The target is Cupin.

Target sequence: MILSFAQMEETPMPQFKGGEKTTFAKMYTDAHNRIMRSRLEPGASIGLHTHEGNSEAVYILSGTGKALYDGGEERLQPGDCHYCPEGHSHSIVNDGTEDLVFFAVVPQHN

Starting binder: SKYYYYYKYLLDLFNRARDKLKKSGEYEKIKKVYKKVLKKLKKDEEISENEYLNMKFILEGILGLQ

The predicted pose of the binder on its target:
Amino acid sequence: MILSFAQMEETPMPQFKGGEKTTFAKMYTDAHNRIMRSRLEPGASIGLHTHEGNSEAVYILSGTGKALYDGGEERLQPGDCHYCPEGHSHSIVNDGTEDLVFFAVVPQHN
Amino acid sequence: SKYYYYYKYLLDLFNRARDKLKKSGEYEKIKKVYKKVLKKLKKDEEISENEYLNMKFILEGILGLQ
Repeated sequence: MILSFAQMEETPMPQFKGGEKTTFAKMYTDAHNRIMRSRLEPGASIGLHTHEGNSEAVYILSGTGKALYDGGEERLQPGDCHYCPEGHSHSIVNDGTEDLVFFAVVPQHN
Repeated sequence: SKYYYYYKYLLDLFNRARDKLKKSGEYEKIKKVYKKVLKKLKKDEEISENEYLNMKFILEGILGLQ
């Protein structure tokens, strides 16, 4: 099957997971995966959260930002793949001046 | 019905998120998507697991729930 993100509408998620401003997402979720193309406006963030029973891979398509990961901080740029394994915590922050756009997959661990 | 609990849970989440959504200016957009999901649940229409799980994830995330 093809997930056409171009044909999806963004859903706004203000203060998502306790973050700042609004995350905009296009998503498909089933029993096994959540598959997303998401956008953080300048200054927006996805709040710090822990992955339990799943993990997350975040591939940066455009813009720059940072990930808070297990008490540390990592820069994000296009072409980077930020990985949060099960049992770890992270947040995604757009501290830049343009949109931070990324593709993400959250596989469920049975 | 097996979808009754889905309906009750989403209704609770949406009601709890209402003020935050209104303050953000995103209430009408979320409400539109949410009502499409509720309409299927009310009419005993088969809802795809994806539609329910998307709305649950969105509303729980806005509320800061895991």

All structures and outcomes described here are computed predictions, and none has been measured in an experiment.

## Candidate 1: positions 57 and 61

The binder's third helix receives tyrosine in place of Phe57 and phenylalanine in place of Gly61. Phe57 lies against target Phe16, Met27, Arg34 and Met36, while Gly61 forms a backbone-to-backbone hydrogen bond with target Lys17.

The candidate scores far below the starting design, and no reliable binding arrangement is predicted. The close approach of the backbones may leave no room for a ring at position 61, though either substitution could be responsible.

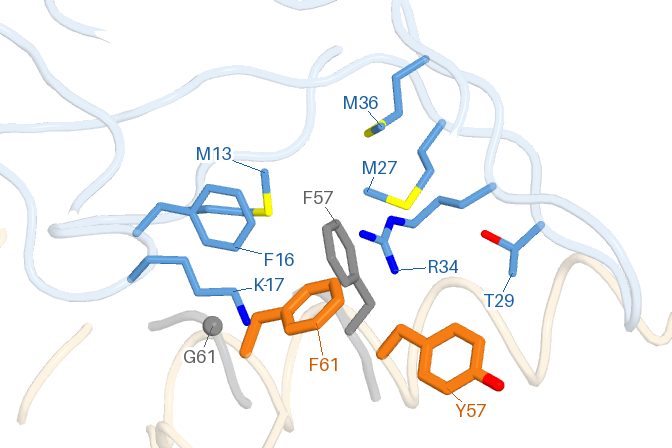
Tyrosine in place of Phe57 and phenylalanine in place of Gly61, with old side chains gray, new ones orange, and target residues including Phe16, Lys17 and Arg34 blue. Throughout, dashed lines are the polar contacts of just the one model drawn; the description keeps to bonds found in a majority of the models.

## Candidate 2: positions 54 and 58

Phenylalanine goes in place of both Asn54 and Ile58 in the third helix. Asn54 touches target Met27 and hydrogen-bonds to its backbone, and to both the backbone and side chain of target Thr29. Ile58 contacts target Thr11, Met13 and Met27.

The calculation strongly disfavors the pair. The rings still reach target Thr11, Met13 and Met27, but the hydrogen bonds vanish, and binder Leu53 loses target Thr29. Leaving polar target groups without a partner is one likely cost.

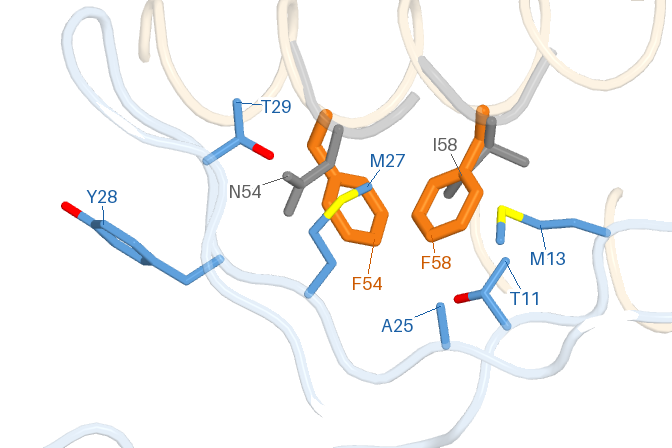
Phenylalanine in place of Asn54 and Ile58, with target Thr11, Met13, Met27 and Thr29.

## Candidate 3: position 35

This candidate has methionine in place of Lys35, a second-helix residue with no lasting target contact.

It scores below the starting design. The binder shifts: its Tyr7 reaches target Thr11 and Pro12, its Leu21 and Ser24 leave target Pro14, and its Glu26 leaves target Pro12. The methionine makes no lasting contact either, so the cause of the movement is unclear.

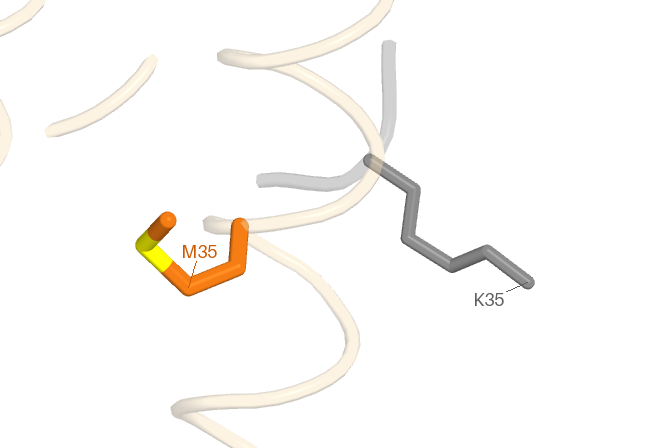
Methionine in place of Lys35, with the earlier binder superimposed on the new pose and no target residue nearby.

## Candidate 4: position 57

Arginine goes in place of Phe57, whose ring sits among target Phe16, Met27, Arg34 and Met36.

The substitution is disfavored relative to the starting design. The ring's contacts give way to a positive charge close to target Arg34, so repulsion and lost hydrophobic packing probably both contribute.

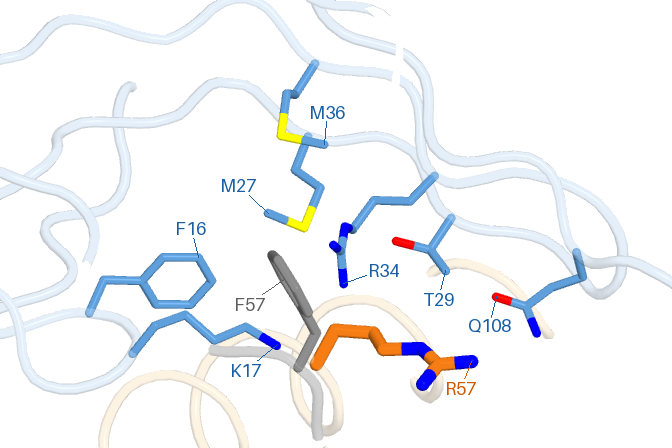
Arginine in place of Phe57, with target Phe16, Met27, Arg34 and Met36.

## Candidate 5: positions 53 and 61

The third helix takes threonine in place of Leu53, which touches target Thr29 and Asp30, and tyrosine in place of Gly61, the backbone partner of target Lys17.

The result falls far below the starting design, with no dependable placement on the target. As in candidate 1, a ring at position 61 may obstruct the backbone approach, but the effect of losing the leucine cannot be separated out.

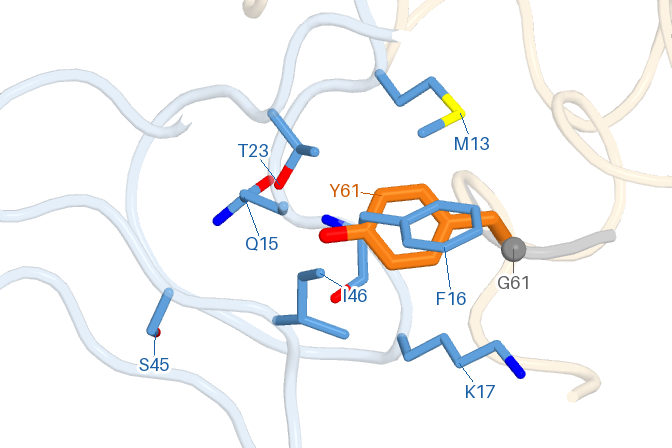
Tyrosine in place of Gly61, overlaid on the earlier design's pose, with target Gln15, Phe16 and Lys17.

## Candidate 6: positions 57 and 66

Here tryptophan stands in place of Phe57, at the patch around target Phe16 and Met27, and tyrosine in place of Gln66, the binder's terminal loop residue, which grazes target His49.

Against the starting design, this combination is strongly disfavored. Tryptophan keeps the old ring's partners and adds target Met13, while the tyrosine meets target Lys17. These contacts do not explain the result, a reminder that touching more of the target need not help.

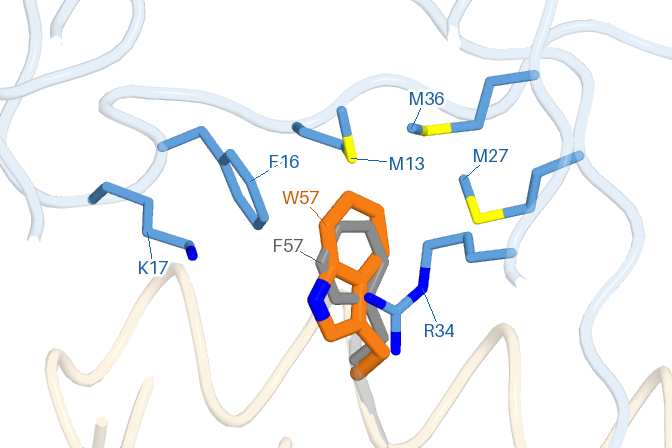
Tryptophan in place of Phe57, with target Met13, Phe16, Met27 and Arg34.

## Candidate 7: position 29

The second helix receives tyrosine in place of Lys29, which rests against target Pro12.

The candidate scores about level with the starting design, which remains the best design so far. Tyrosine keeps the proline contact and hydrogen-bonds to target Glu9 and the backbone of target Glu10. These bonds may do little more than replace bonds to water.

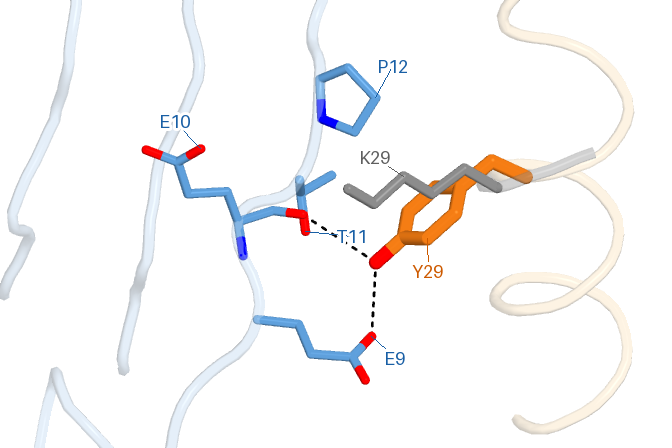
Tyrosine in place of Lys29, with target Glu9, Glu10 and Pro12.

## Candidate 8: positions 50 and 58

Serine goes in place of Asn50, a third-helix neighbor of target Tyr28, and tryptophan in place of Ile58, which covers target Thr11, Met13 and Met27.

Together they score far below the best design so far. Serine gains a hydrogen bond to the backbone of target Thr29, and tryptophan one to that of target Pro12. However, position 58 loses target Met27, and binder Phe57 loses target Met36. The bulky indole may disturb packing that matters more than the new bonds.

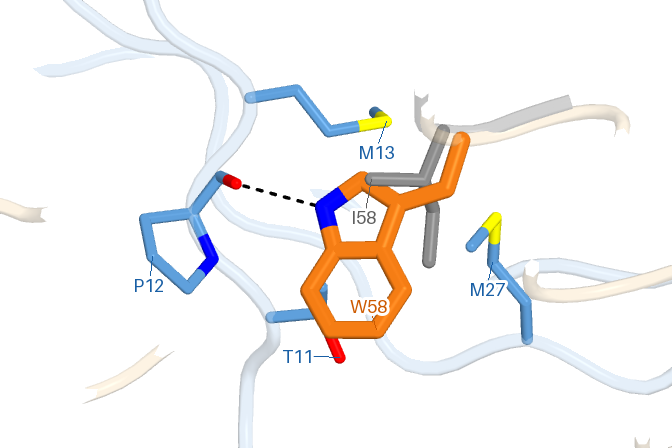
Tryptophan in place of Ile58, with target Thr11, Pro12, Met13 and Met27.

## Candidate 9: positions 54 and 62

This candidate carries leucine in place of Asn54, the hydrogen-bond partner of target Met27 and Thr29, and lysine in place of Ile62, which meets target Met13 and Pro14 from the third helix.

It is strongly disfavored, and the calculation cannot place it with confidence. Leucine's side chain cannot hydrogen-bond, and lysine brings charge to a nonpolar patch, so either could be costly.

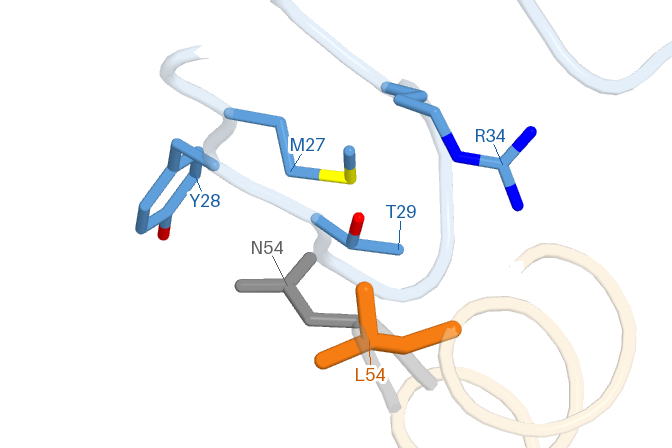
Leucine in place of Asn54, with target Met27, Tyr28 and Thr29.

## Candidate 10: position 62

The only substitution is tyrosine in place of Ile62, beside target Met13 and Pro14.

The calculation puts it far below the best design so far. Tyrosine retains target Pro14 but loses Met13, and binder Ser24 and Ile30 lose target Pro14 and Pro12, respectively. The ring seems too large to fit without displacing its neighbors.

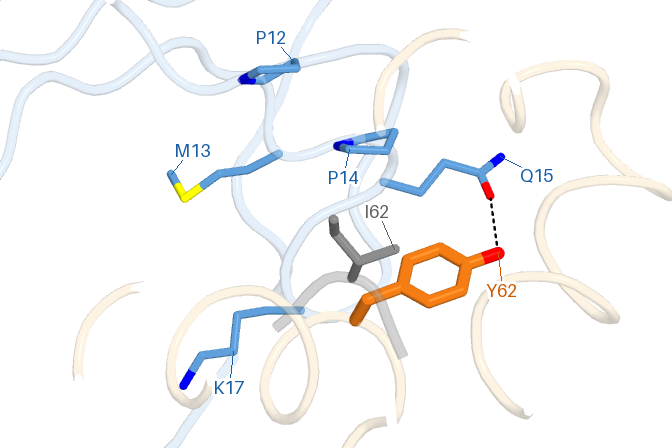
Tyrosine in place of Ile62, with target Pro12, Met13 and Pro14.

## Candidate 11: position 62

Valine now goes in place of Ile62, at the same contact with target Met13 and Pro14.

This substitution is favored, and the candidate becomes the best design so far. Valine keeps both partners with one carbon fewer. The unchanged contacts offer no direct explanation, but a smaller branched side chain may let the helix settle more comfortably.

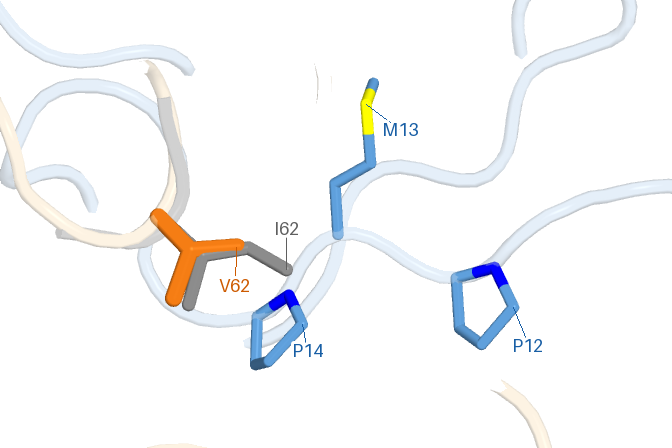
Valine in place of Ile62, with target Pro12, Met13 and Pro14.

## Candidate 12: positions 20 and 35

The Val62 design receives tyrosine in place of Lys20, which brushes target Pro14 and Gln15 from the first helix, and methionine in place of Lys35, which has no regular target partner.

The pair scores below the best design so far. Neither new residue holds a contact, and the binder moves: its Arg18 hydrogen-bonds to target Gln15, while its Leu21, Ser24 and Glu26 give up proline contacts. The resemblance to candidate 3 suggests that the methionine is involved.

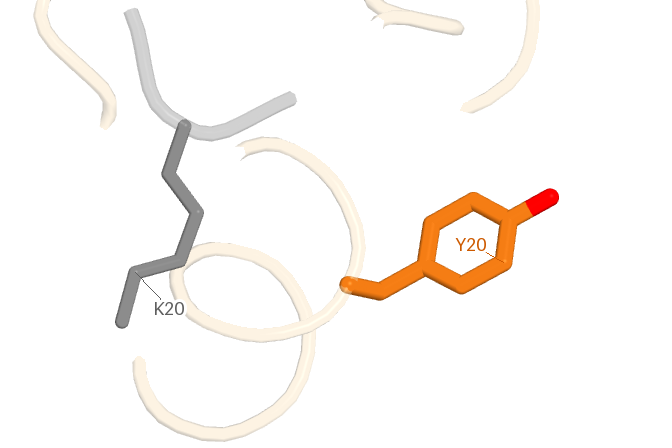
Tyrosine in place of Lys20, with the earlier binder superimposed on the new pose and no target residue nearby.

## Candidate 13: positions 21 and 26

Phenylalanine goes in place of Leu21, which touches target Pro14 from the first helix, and tyrosine in place of Glu26, which touches target Pro12 and Pro14 from the second.

The candidate scores above the best design so far, and both substitutions are carried forward with Val62. Phenylalanine keeps target Pro14, and tyrosine spans target Pro12, Thr22 and Phe24, although binder Ile30 loses target Pro12. Aromatic faces suit proline and phenylalanine rings, which may explain the joint gain.

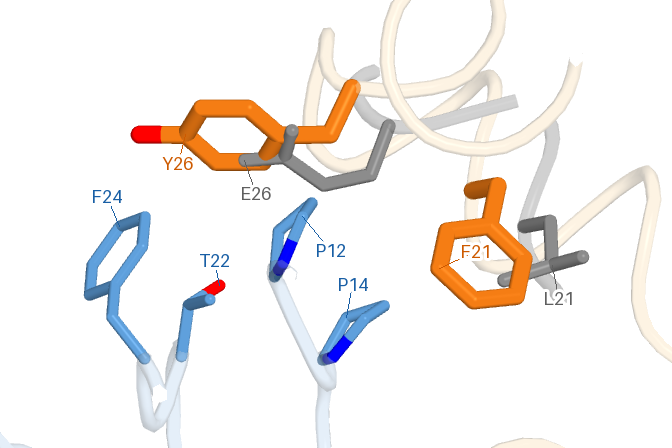
Phenylalanine in place of Leu21 and tyrosine in place of Glu26, with target Pro12, Pro14, Thr22 and Phe24.

## Candidate 14: position 35

The updated binder takes methionine in place of Lys35, which still lacks a persistent target contact.

The calculation strongly disfavors it. The binder shifts again, bringing its Tyr7 to target Thr11 and Pro12 while its Phe21, Ser24 and Tyr26 lose proline contacts. The effect is presumably indirect, perhaps acting through the arrangement of the binder's helices.

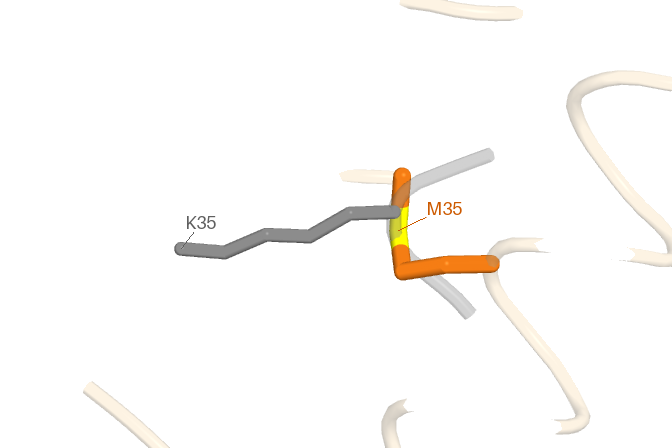
Methionine in place of Lys35, with the earlier binder overlaid on the new pose and no target residue within range.

## Candidate 15: positions 21 and 62

Valine stands in place of Phe21, which lies on target Pro14, and tryptophan in place of Val62, which meets target Met13 and Pro14.

This candidate lands far below the best design so far, and no convincing complex emerges. Crowding at position 62 would agree with candidate 10, though removing the ring at position 21 may also matter.

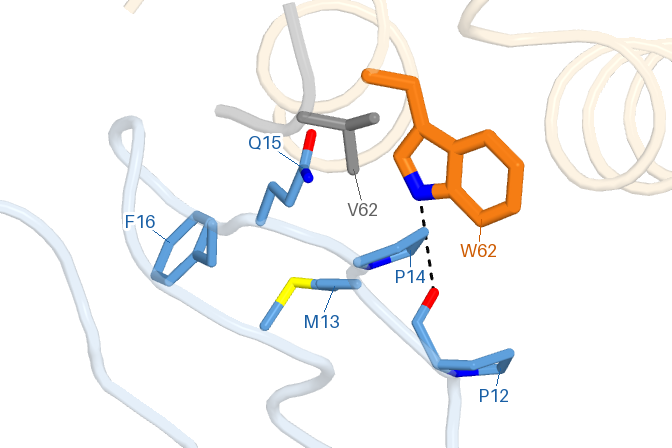
Tryptophan in place of Val62, with target Met13, Pro14 and Phe16.

## Candidate 16: positions 26 and 54

Arginine goes in place of Tyr26, which contacts target Pro12, Thr22 and Phe24, and methionine in place of Asn54, which hydrogen-bonds to target Met27 and Thr29.

The pair is disfavored by the calculation. Arginine trades the tyrosine's partners for target Pro14, which binder Ser24 and Val62 lose. Methionine touches target Met27 without the hydrogen bonds. Lost aromatic packing and lost polar pairing are both plausible causes.

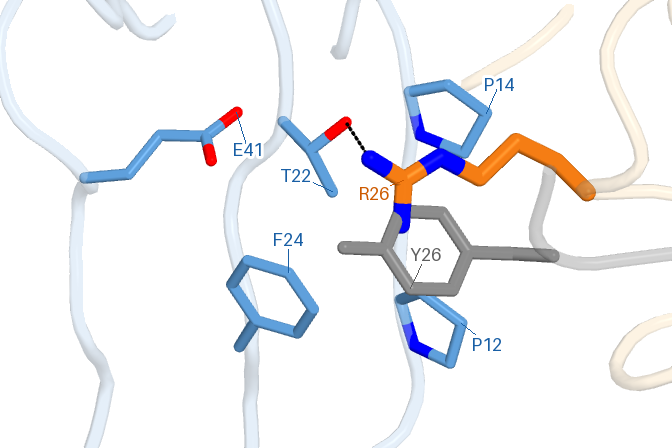
Arginine in place of Tyr26, with target Pro12, Pro14, Thr22 and Phe24.

## Candidate 17: positions 20 and 51

The binder receives tyrosine in place of Lys20, which now leans on target Gln15, and aspartate in place of Glu51, a third-helix residue without a lasting target contact.

The calculation favors this candidate over the best design so far, and both substitutions are kept. Tyrosine only skims target Pro14 and Gln15, aspartate finds no regular partner, and binder Phe57 loses target Met36. The contacts do not account for the gain, and neither substitution can be credited alone.

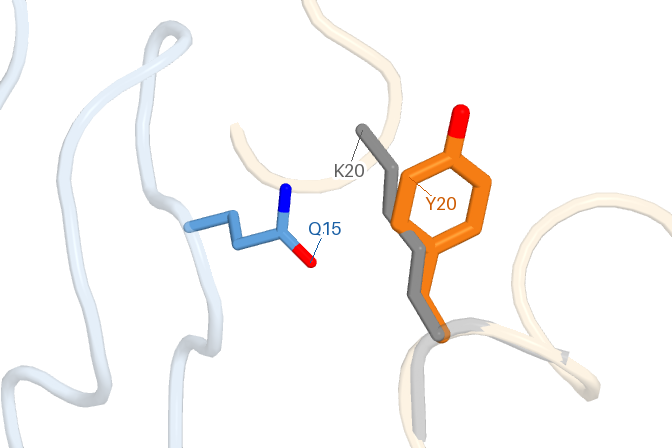
Tyrosine in place of Lys20, with target Gln15.

## What the predictions favor

Candidate 17 is the best overall. It carries Tyr20, Phe21, Tyr26, Asp51 and Val62, scores far above the starting design, and has a confidently predicted interface.

Final binder: SKYYYYYKYLLDLFNRARDYFKKSGYYEKIKKVYKKVLKKLKKDEEISENDYLNMKFILEGVLGLQ

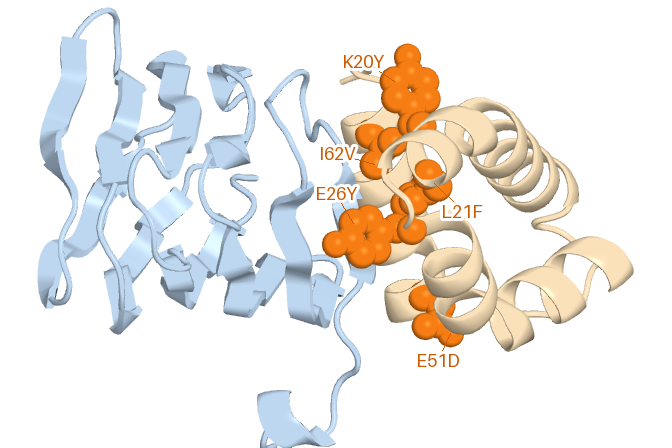
The final complex, with the target pale blue, the binder pale orange, and side chains that differ from the start as orange spheres.

The predictions favor a closely fitted third helix on the binder. It offers a small polar amide, Asn54, to hydrogen-bond with target Met27 and Thr29, while its Asn50 and Leu53 lie along target Tyr28 to Asp30. Its hydrophobic Phe57 and Ile58 cover target Met13, Phe16 and Met27, and its Gly61 pairs with the backbone of target Lys17. At binder position 62, small, branched valine is preferred against target Met13 and Pro14.

On the other helices, aromatic residues at binder positions 21 and 26 are favored together, covering target Pro12, Pro14, Thr22 and Phe24. Binder Lys29 forms a salt bridge with target Glu9 in the final model, though tyrosine there is neutral in the starting design. Binder Tyr20 and Asp51 are favored as a pair, for reasons that remain unclear.

The predictions argue against arginine at binder position 57, a large ring at 62, and methionine at 35, even though that position has no lasting target contact. On the less direct evidence of paired substitutions, they also discourage larger rings at 57, aromatic residues at 58 or 61, and giving up the hydrogen bonds of binder Asn54.